# Minibinder variants against a pyridoxamine 5'-phosphate oxidase family protein

The target was a bacterial pyridoxamine 5'-phosphate oxidase family protein.

Target sequence: MMAIDTLGELRRIYRPPAARAGLKVLDHLDVHCRKFIALSPFYVISSARADGRADASPRGDPPGSLAHVLDDKTLLLPDRPGNRQVDTLMNLVERPHVGLVFFVPGLTETLRVNGRADISTDLGHMRPLAIKGKLPLSVLKVTVEEAFLHCAKALIRARLWEPEAQVERSCFPTYGQVLADQISGADAAEIDAGEEESARTELF

Starting binder: GREEYLALVEEYLEDLQQHGRLLAALFRHHARRNPDPEAQRRMFEKLMRDFEEYAQYAIEMLEEAARRM

Backbone model:
Amino acid sequence: MMAIDTLGELRRIYRPPAARAGLKVLDHLDVHCRKFIALSPFYVISSARADGRADASPRGDPPGSLAHVLDDKTLLLPDRPGNRQVDTLMNLVERPHVGLVFFVPGLTETLRVNGRADISTDLGHMRPLAIKGKLPLSVLKVTVEEAFLHCAKALIRARLWEPEAQVERSCFPTYGQVLADQISGADAAEIDAGEEESARTELF
Amino acid sequence: GREEYLALVEEYLEDLQQHGRLLAALFRHHARRNPDPEAQRRMFEKLMRDFEEYAQYAIEMLEEAARRM
């Protein structure tokens, strides 16, 4: 039997945050947030499906191409091939709230950015995010509501950026083998070959 | 080269098709939520201007590529 059914009971069990000296929530992107975004090659975007169920999706690009800060309240995120970006777009059309977590390999901080997103088709928003002359398909324009840097003990405990934390590829089946186990009639070698070709030809 | 230029033309044409489908979907979503015909007309005109600018960007890139031939 779970004795924790209310916010009151949870607060009694967990100490209240009486002092927040190491945590500062901004309502905008300051110079440190902008620098962190500029260094970052990777973030996770969270959204909610129309029925309210959560969704999270990774996004990765070379540093400098991942996101564009238009001003201290506005962050532009490109829609690239190969992500599950259509799922995120469909979610945001109905529920515009997003949560973002940015990572920089080698740094133990994370940057969280929360706000509301609109789908933009303005060329002025797309052009700063072009890679080798190729525009993104669209841009998410995020109006920033909260931003904060946090030293993430999770990254430290995981040793996420340490080389010895990398596993040998053979520790896990190939993507094609996973799908062949999950999908009746799927051909692992065919799937793996297709993914390799797609990674070579369709990244941008 | 000429072969590279033709491949670039095909890429931009495919991008334009994909972009056009996205704009149509955005318009349908807007129209469902906004029954006012004037609001729908303004949204359609905005999306058409966005499409025109997208096409102009492609023209600029193809002109640059042609100069390099």

All structures and effects on binding below were computational predictions, not measurements.

## 1. L22E

With L22E in place, predicted binding was far weaker than for the parent, the best design so far (here the starting binder). In binder helix 1, L22 had only grazed target T121, L137 and S138, yet with glutamate the binder could not be placed reliably. Burying a charge there was probably costly, and the mutation was dropped.

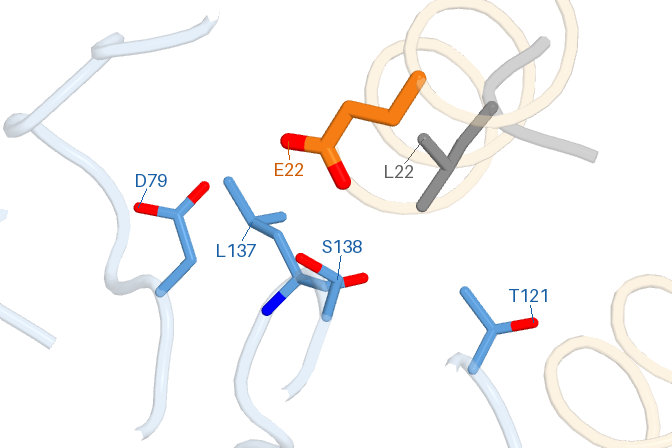
L22E with target D79, T121, L137 and S138; close-ups show the old side chain in gray, the new one in orange and target residues in blue. In every panel, a dashed line is a polar contact in that particular model; some don't hold up in repeat predictions, and the text doesn't count them.

## 2. Y54R

For the Y54R design, predicted binding grew stronger. In binder helix 2, Y54 had rested against target M126 and L135. Arginine kept the L135 packing and hydrogen-bonded to the backbone of target L135 and P136, although binder D15 lost its salt bridge to target K134. Loops often expose backbone carbonyls, which likely suited arginine's long reach and multiple donors. This design became the parent.

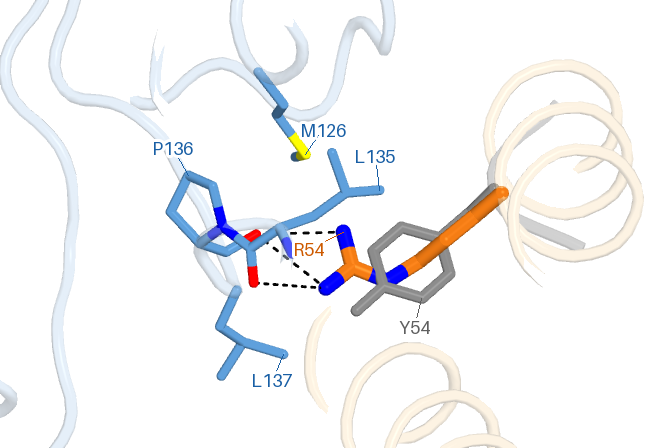
Y54R with target M126, L135, P136 and L137.

## 3. L22S

As a variant of the new parent, L22S was predicted to be a far weaker binder. L22 now lay against target L137, whereas serine left the complex without a dependable arrangement. A small, neutral polar residue had fared poorly just as glutamate had, suggesting a need for hydrophobic bulk. Leucine stayed.

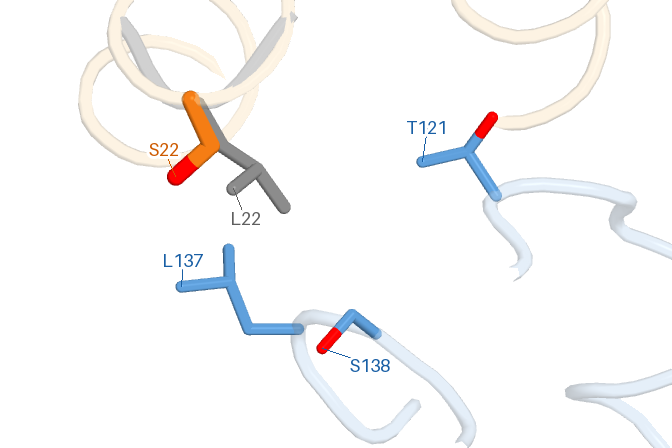
L22S laid onto the parent's pose, with target T121, L137 and S138.

## 4. H19F

The computed binding call for H19F was much improved relative to the parent. In binder helix 1, H19 had contacted target T121 and L137, and phenylalanine reached target M126 as well. A nonpolar ring probably matched this largely hydrophobic patch better than imidazole did. Elsewhere, binder K46 gained a salt bridge to target D122, and binder E53 no longer sat close to that like charge. H19F joined Y54R in the parent.

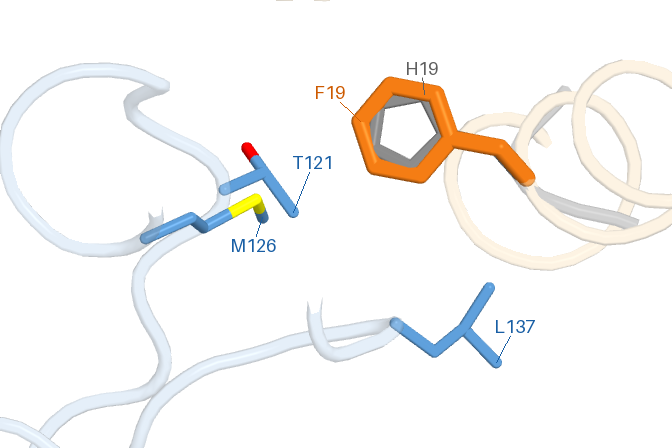
H19F with target T121, M126 and L137.

## 5. Y57W

The modeled complex suggested that Y57W left binding about where the parent had it. In binder helix 2, both rings nestled against target L123, R127, G133 and L135 and hydrogen-bonded to the G133 backbone. Tryptophan also reached target A130, but binder E60 lost its salt bridge to target R127. The gain and loss may have cancelled, and Y57 was retained.

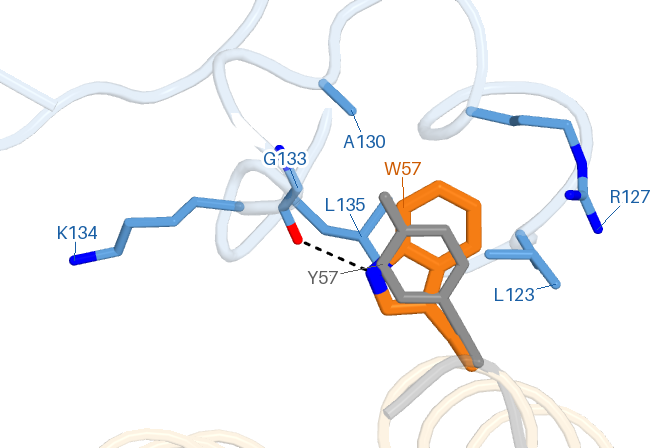
Y57W with target L123, R127, A130, G133, K134 and L135.

## 6. L47F

With L47F in place, predicted binding was about the same as for the parent. Leucine and phenylalanine alike only brushed target T121 from binder helix 2, so the larger side chain apparently found no extra surface to cover. The mutation was not kept.

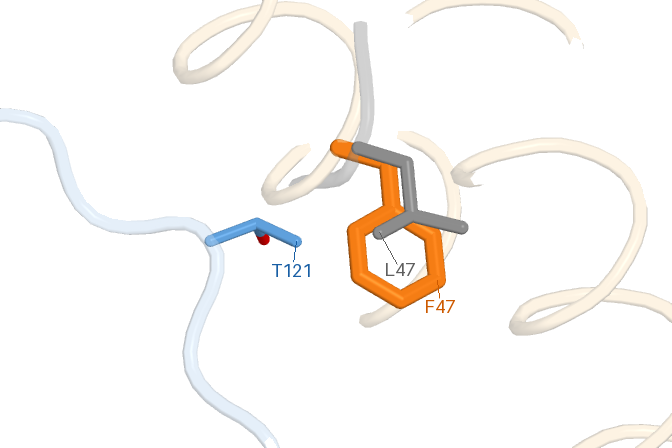
L47F with target T121.

## 7. F19Y

For the F19Y design, predicted binding weakened. Tyrosine still met target T121 and L137 and added a hydrogen bond to the T121 backbone, but it lost phenylalanine's contact with target M126. The new bond seemingly did not repay the lost packing and the cost of taking a hydroxyl out of water. F19 remained.

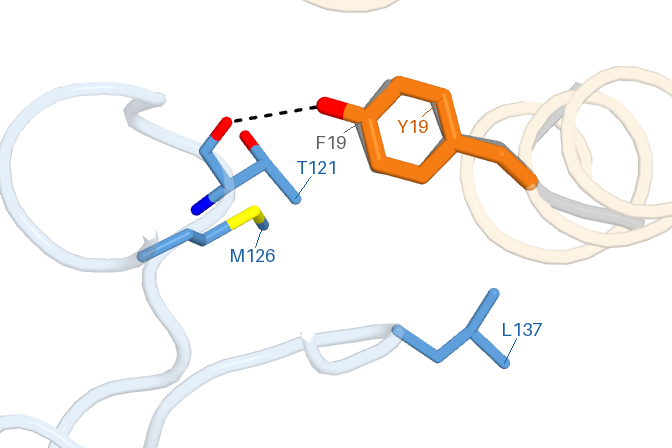
F19Y with target T121, M126 and L137.

## 8. D50Y

D50Y was predicted to make a far weaker binder than the parent. In binder helix 2, D50 had packed against and hydrogen-bonded to target T121, despite the nearby negative charge of target D122. Tyrosine lay against both residues but lacked the hydrogen bond. Binder K46 also lost its salt bridge to D122, while binder E53 came close to that acid. The bulky ring probably upset this polar network, and D50 was kept.

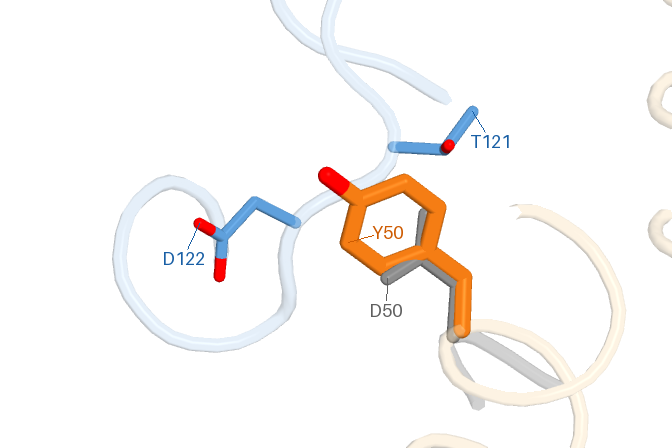
D50Y with target T121 and D122.

## 9. E53R

For E53R, the computed binding call was essentially unchanged from the parent. Either side chain leaned on target L123 from binder helix 2, presumably through its aliphatic stem, which would explain the tolerance of opposite charges. The salt bridge from binder K46 to target D122 disappeared here too, so its loss alone was unlikely to explain the D50Y result. E53 stayed.

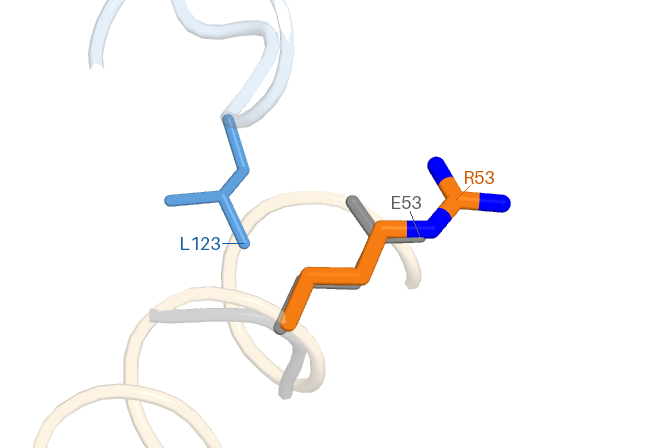
E53R with target L123.

## 10. M61Q

Modeling suggested that M61Q neither tightened nor loosened binding appreciably. Late in binder helix 2, methionine had made only glancing contact with target G133, as did glutamine. There seemed to be little hydrophobic contact to lose, and the parent was retained.

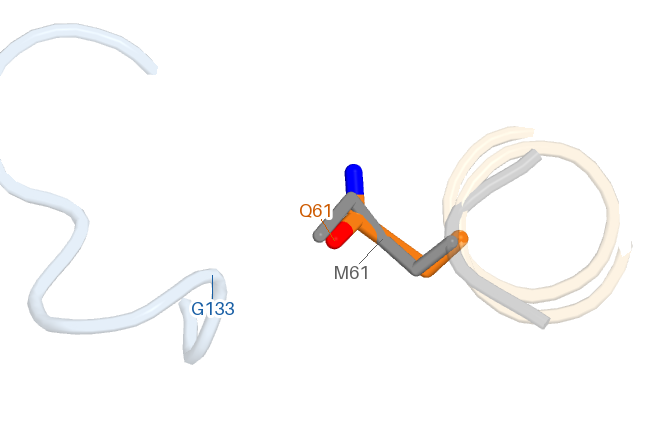
M61Q with target G133.

## 11. Q18A

With Q18A in place, expected binding roughly matched the parent's. In binder helix 1, Q18 had rested on target L137, which the shorter alanine hardly reached. That packing apparently contributed little, perhaps because binder F19 and L22 also covered L137. The mutation was not carried forward.

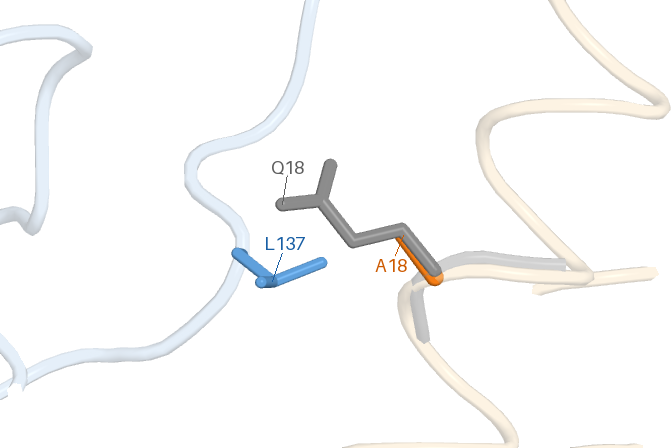
Q18A with target L137.

## 12. M61K

For the M61K design, predicted binding strength held at about the parent's level. Lysine skimmed target G133 as methionine had, and its charge found no partner on the target. Together with M61Q, this suggested a permissive position at the rim of the interface. M61 remained.

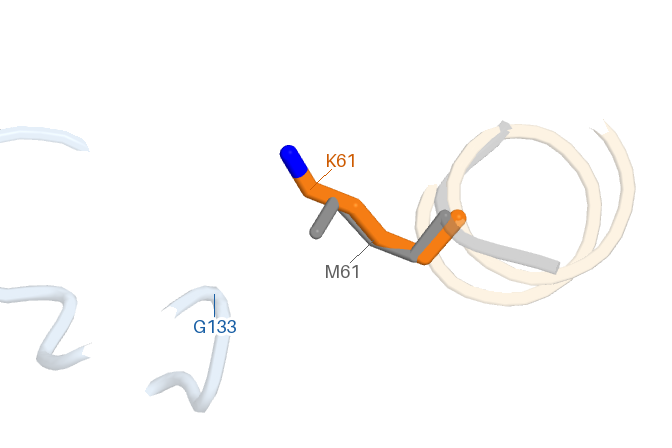
M61K with target G133.

## 13. F19V

As a variant of the parent, F19V was a weaker predicted binder. Valine gave up the ring's packing against target T121, M126 and L137, retaining only a faint touch on L137. Binder Q18 also lost its packing there, although binder R54 gained a hydrogen bond to the L137 backbone. Valine was hydrophobic but probably too short to span the patch, so F19 stayed.

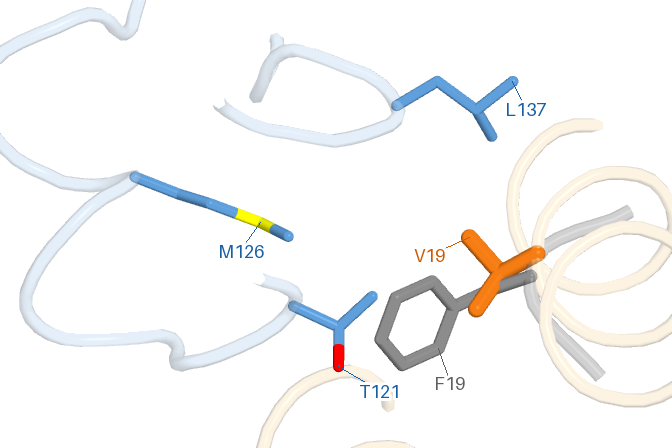
F19V with target T121, M126 and L137.

## 14. L22F

The computed binding call for L22F was about level with the parent. Where leucine had packed against target L137 alone, phenylalanine also met target L89, I119, T121 and S138. This tolerance fitted a need for hydrophobic bulk, though the contacts did not explain why the wider footprint brought no gain. L22 was retained.

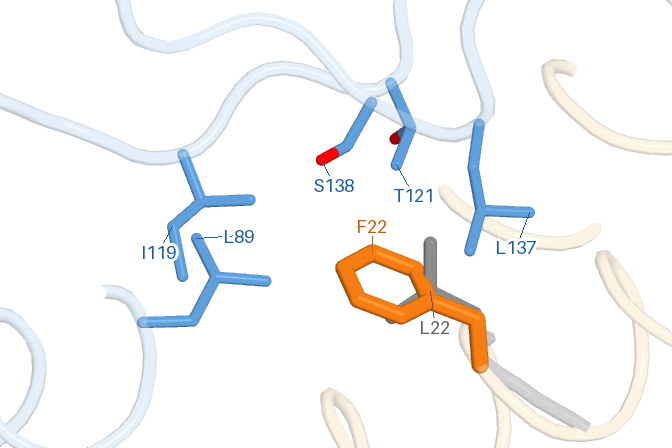
L22F with target L89, I119, T121, L137 and S138.

## 15. E11Q

The modeled complex suggested that E11Q made little difference to binding. In binder helix 1, E11 had lain against target K134 and formed a salt bridge with it, whereas glutamine held no lasting target contact. Exposed ion pairs often add little because water competes for both charges, which may have applied here. The parent was unchanged.

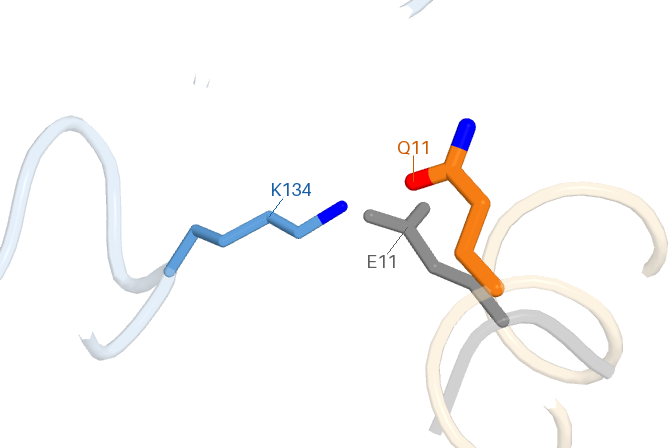
E11Q with target K134.

## 16. F19G

With F19G in place, predicted binding was weaker than for the parent. Packing against target T121, M126 and L137 dwindled to a marginal contact with L137, and binder R54 lost its hydrogen bond to the backbone of target L135. Uncovering the patch was the likely cause, and glycine may also have loosened the helix. The mutation was dropped.

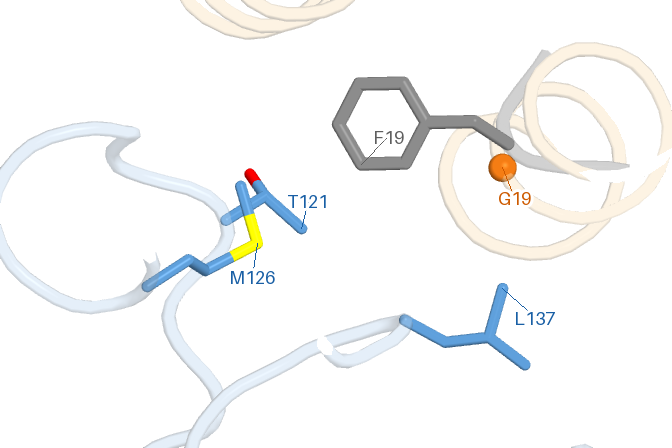
F19G with target T121, M126 and L137.

## 17. R54I

For the R54I design, predicted binding strength fell. Isoleucine sat against target L123, M126 and L135 but could not replace arginine's hydrogen bonds to the backbone of target L135 and P136. Binder D15 regained its salt bridge to target K134, while binder E60 lost its own to target R127. As with tyrosine, packing appeared less useful here than bonding to the loop backbone. R54 stayed.

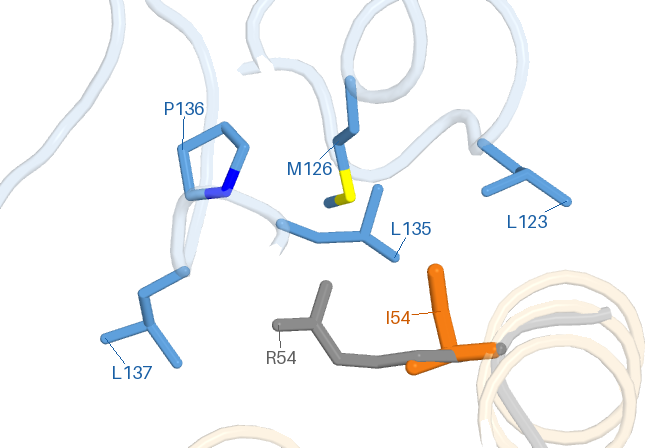
R54I with target L123, M126, L135, P136 and L137.

## 18. A7K

The A7K design was predicted to bind about as well as the parent. Early in binder helix 1, neither alanine nor lysine made a persistent contact with the target, so the added charge was probably too distant to matter. The mutation was not kept.

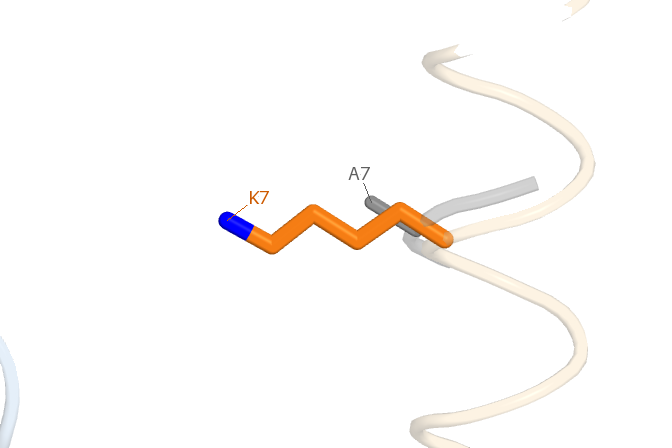
A7K, with no target residue close enough to be drawn.

## Best design and what the target favored

The best design carried H19F and Y54R. It was predicted to bind far better than the starting binder, and its interface was modeled with confidence.

Final binder: GREEYLALVEEYLEDLQQFGRLLAALFRHHARRNPDPEAQRRMFEKLMRDFEERAQYAIEMLEEAARRM

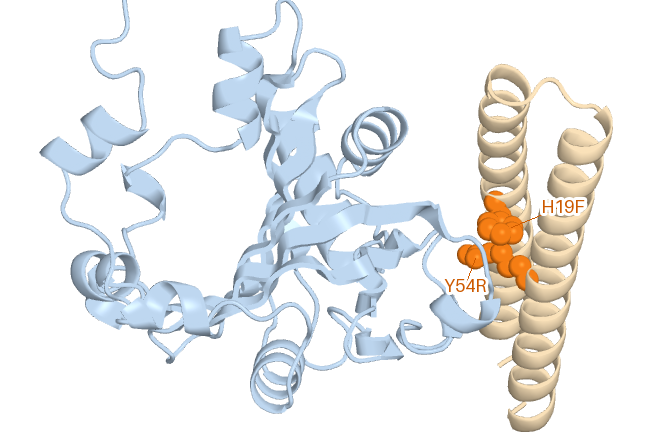
The whole final complex, with the target in pale blue, the binder in pale orange and the H19F and Y54R side chains as orange spheres.

On binder helix 1, the predictions favored large nonpolar side chains facing target T121, M126 and L137. Position 19 did best with phenylalanine, ahead of more polar rings and smaller residues. Position 22 accepted leucine or phenylalanine.

On binder helix 2, they favored hydrogen bonds to the target's loops: aspartate at 50 for target T121, and arginine at 54 for the backbone of target L135 and P136. At 57, tyrosine or tryptophan combined broad packing with a bond to the backbone of target G133, though nothing nonaromatic was tried.

The mutations tried at binder positions 7, 11, 18, 47, 53 and 61 made little predicted difference, and added contacts did not by themselves mean a better design. The predictions argued against acidic or small polar residues at 22, shrinking or adding polarity to F19, a bulky ring at 50, and trading the backbone hydrogen bonds of R54 for hydrophobic packing.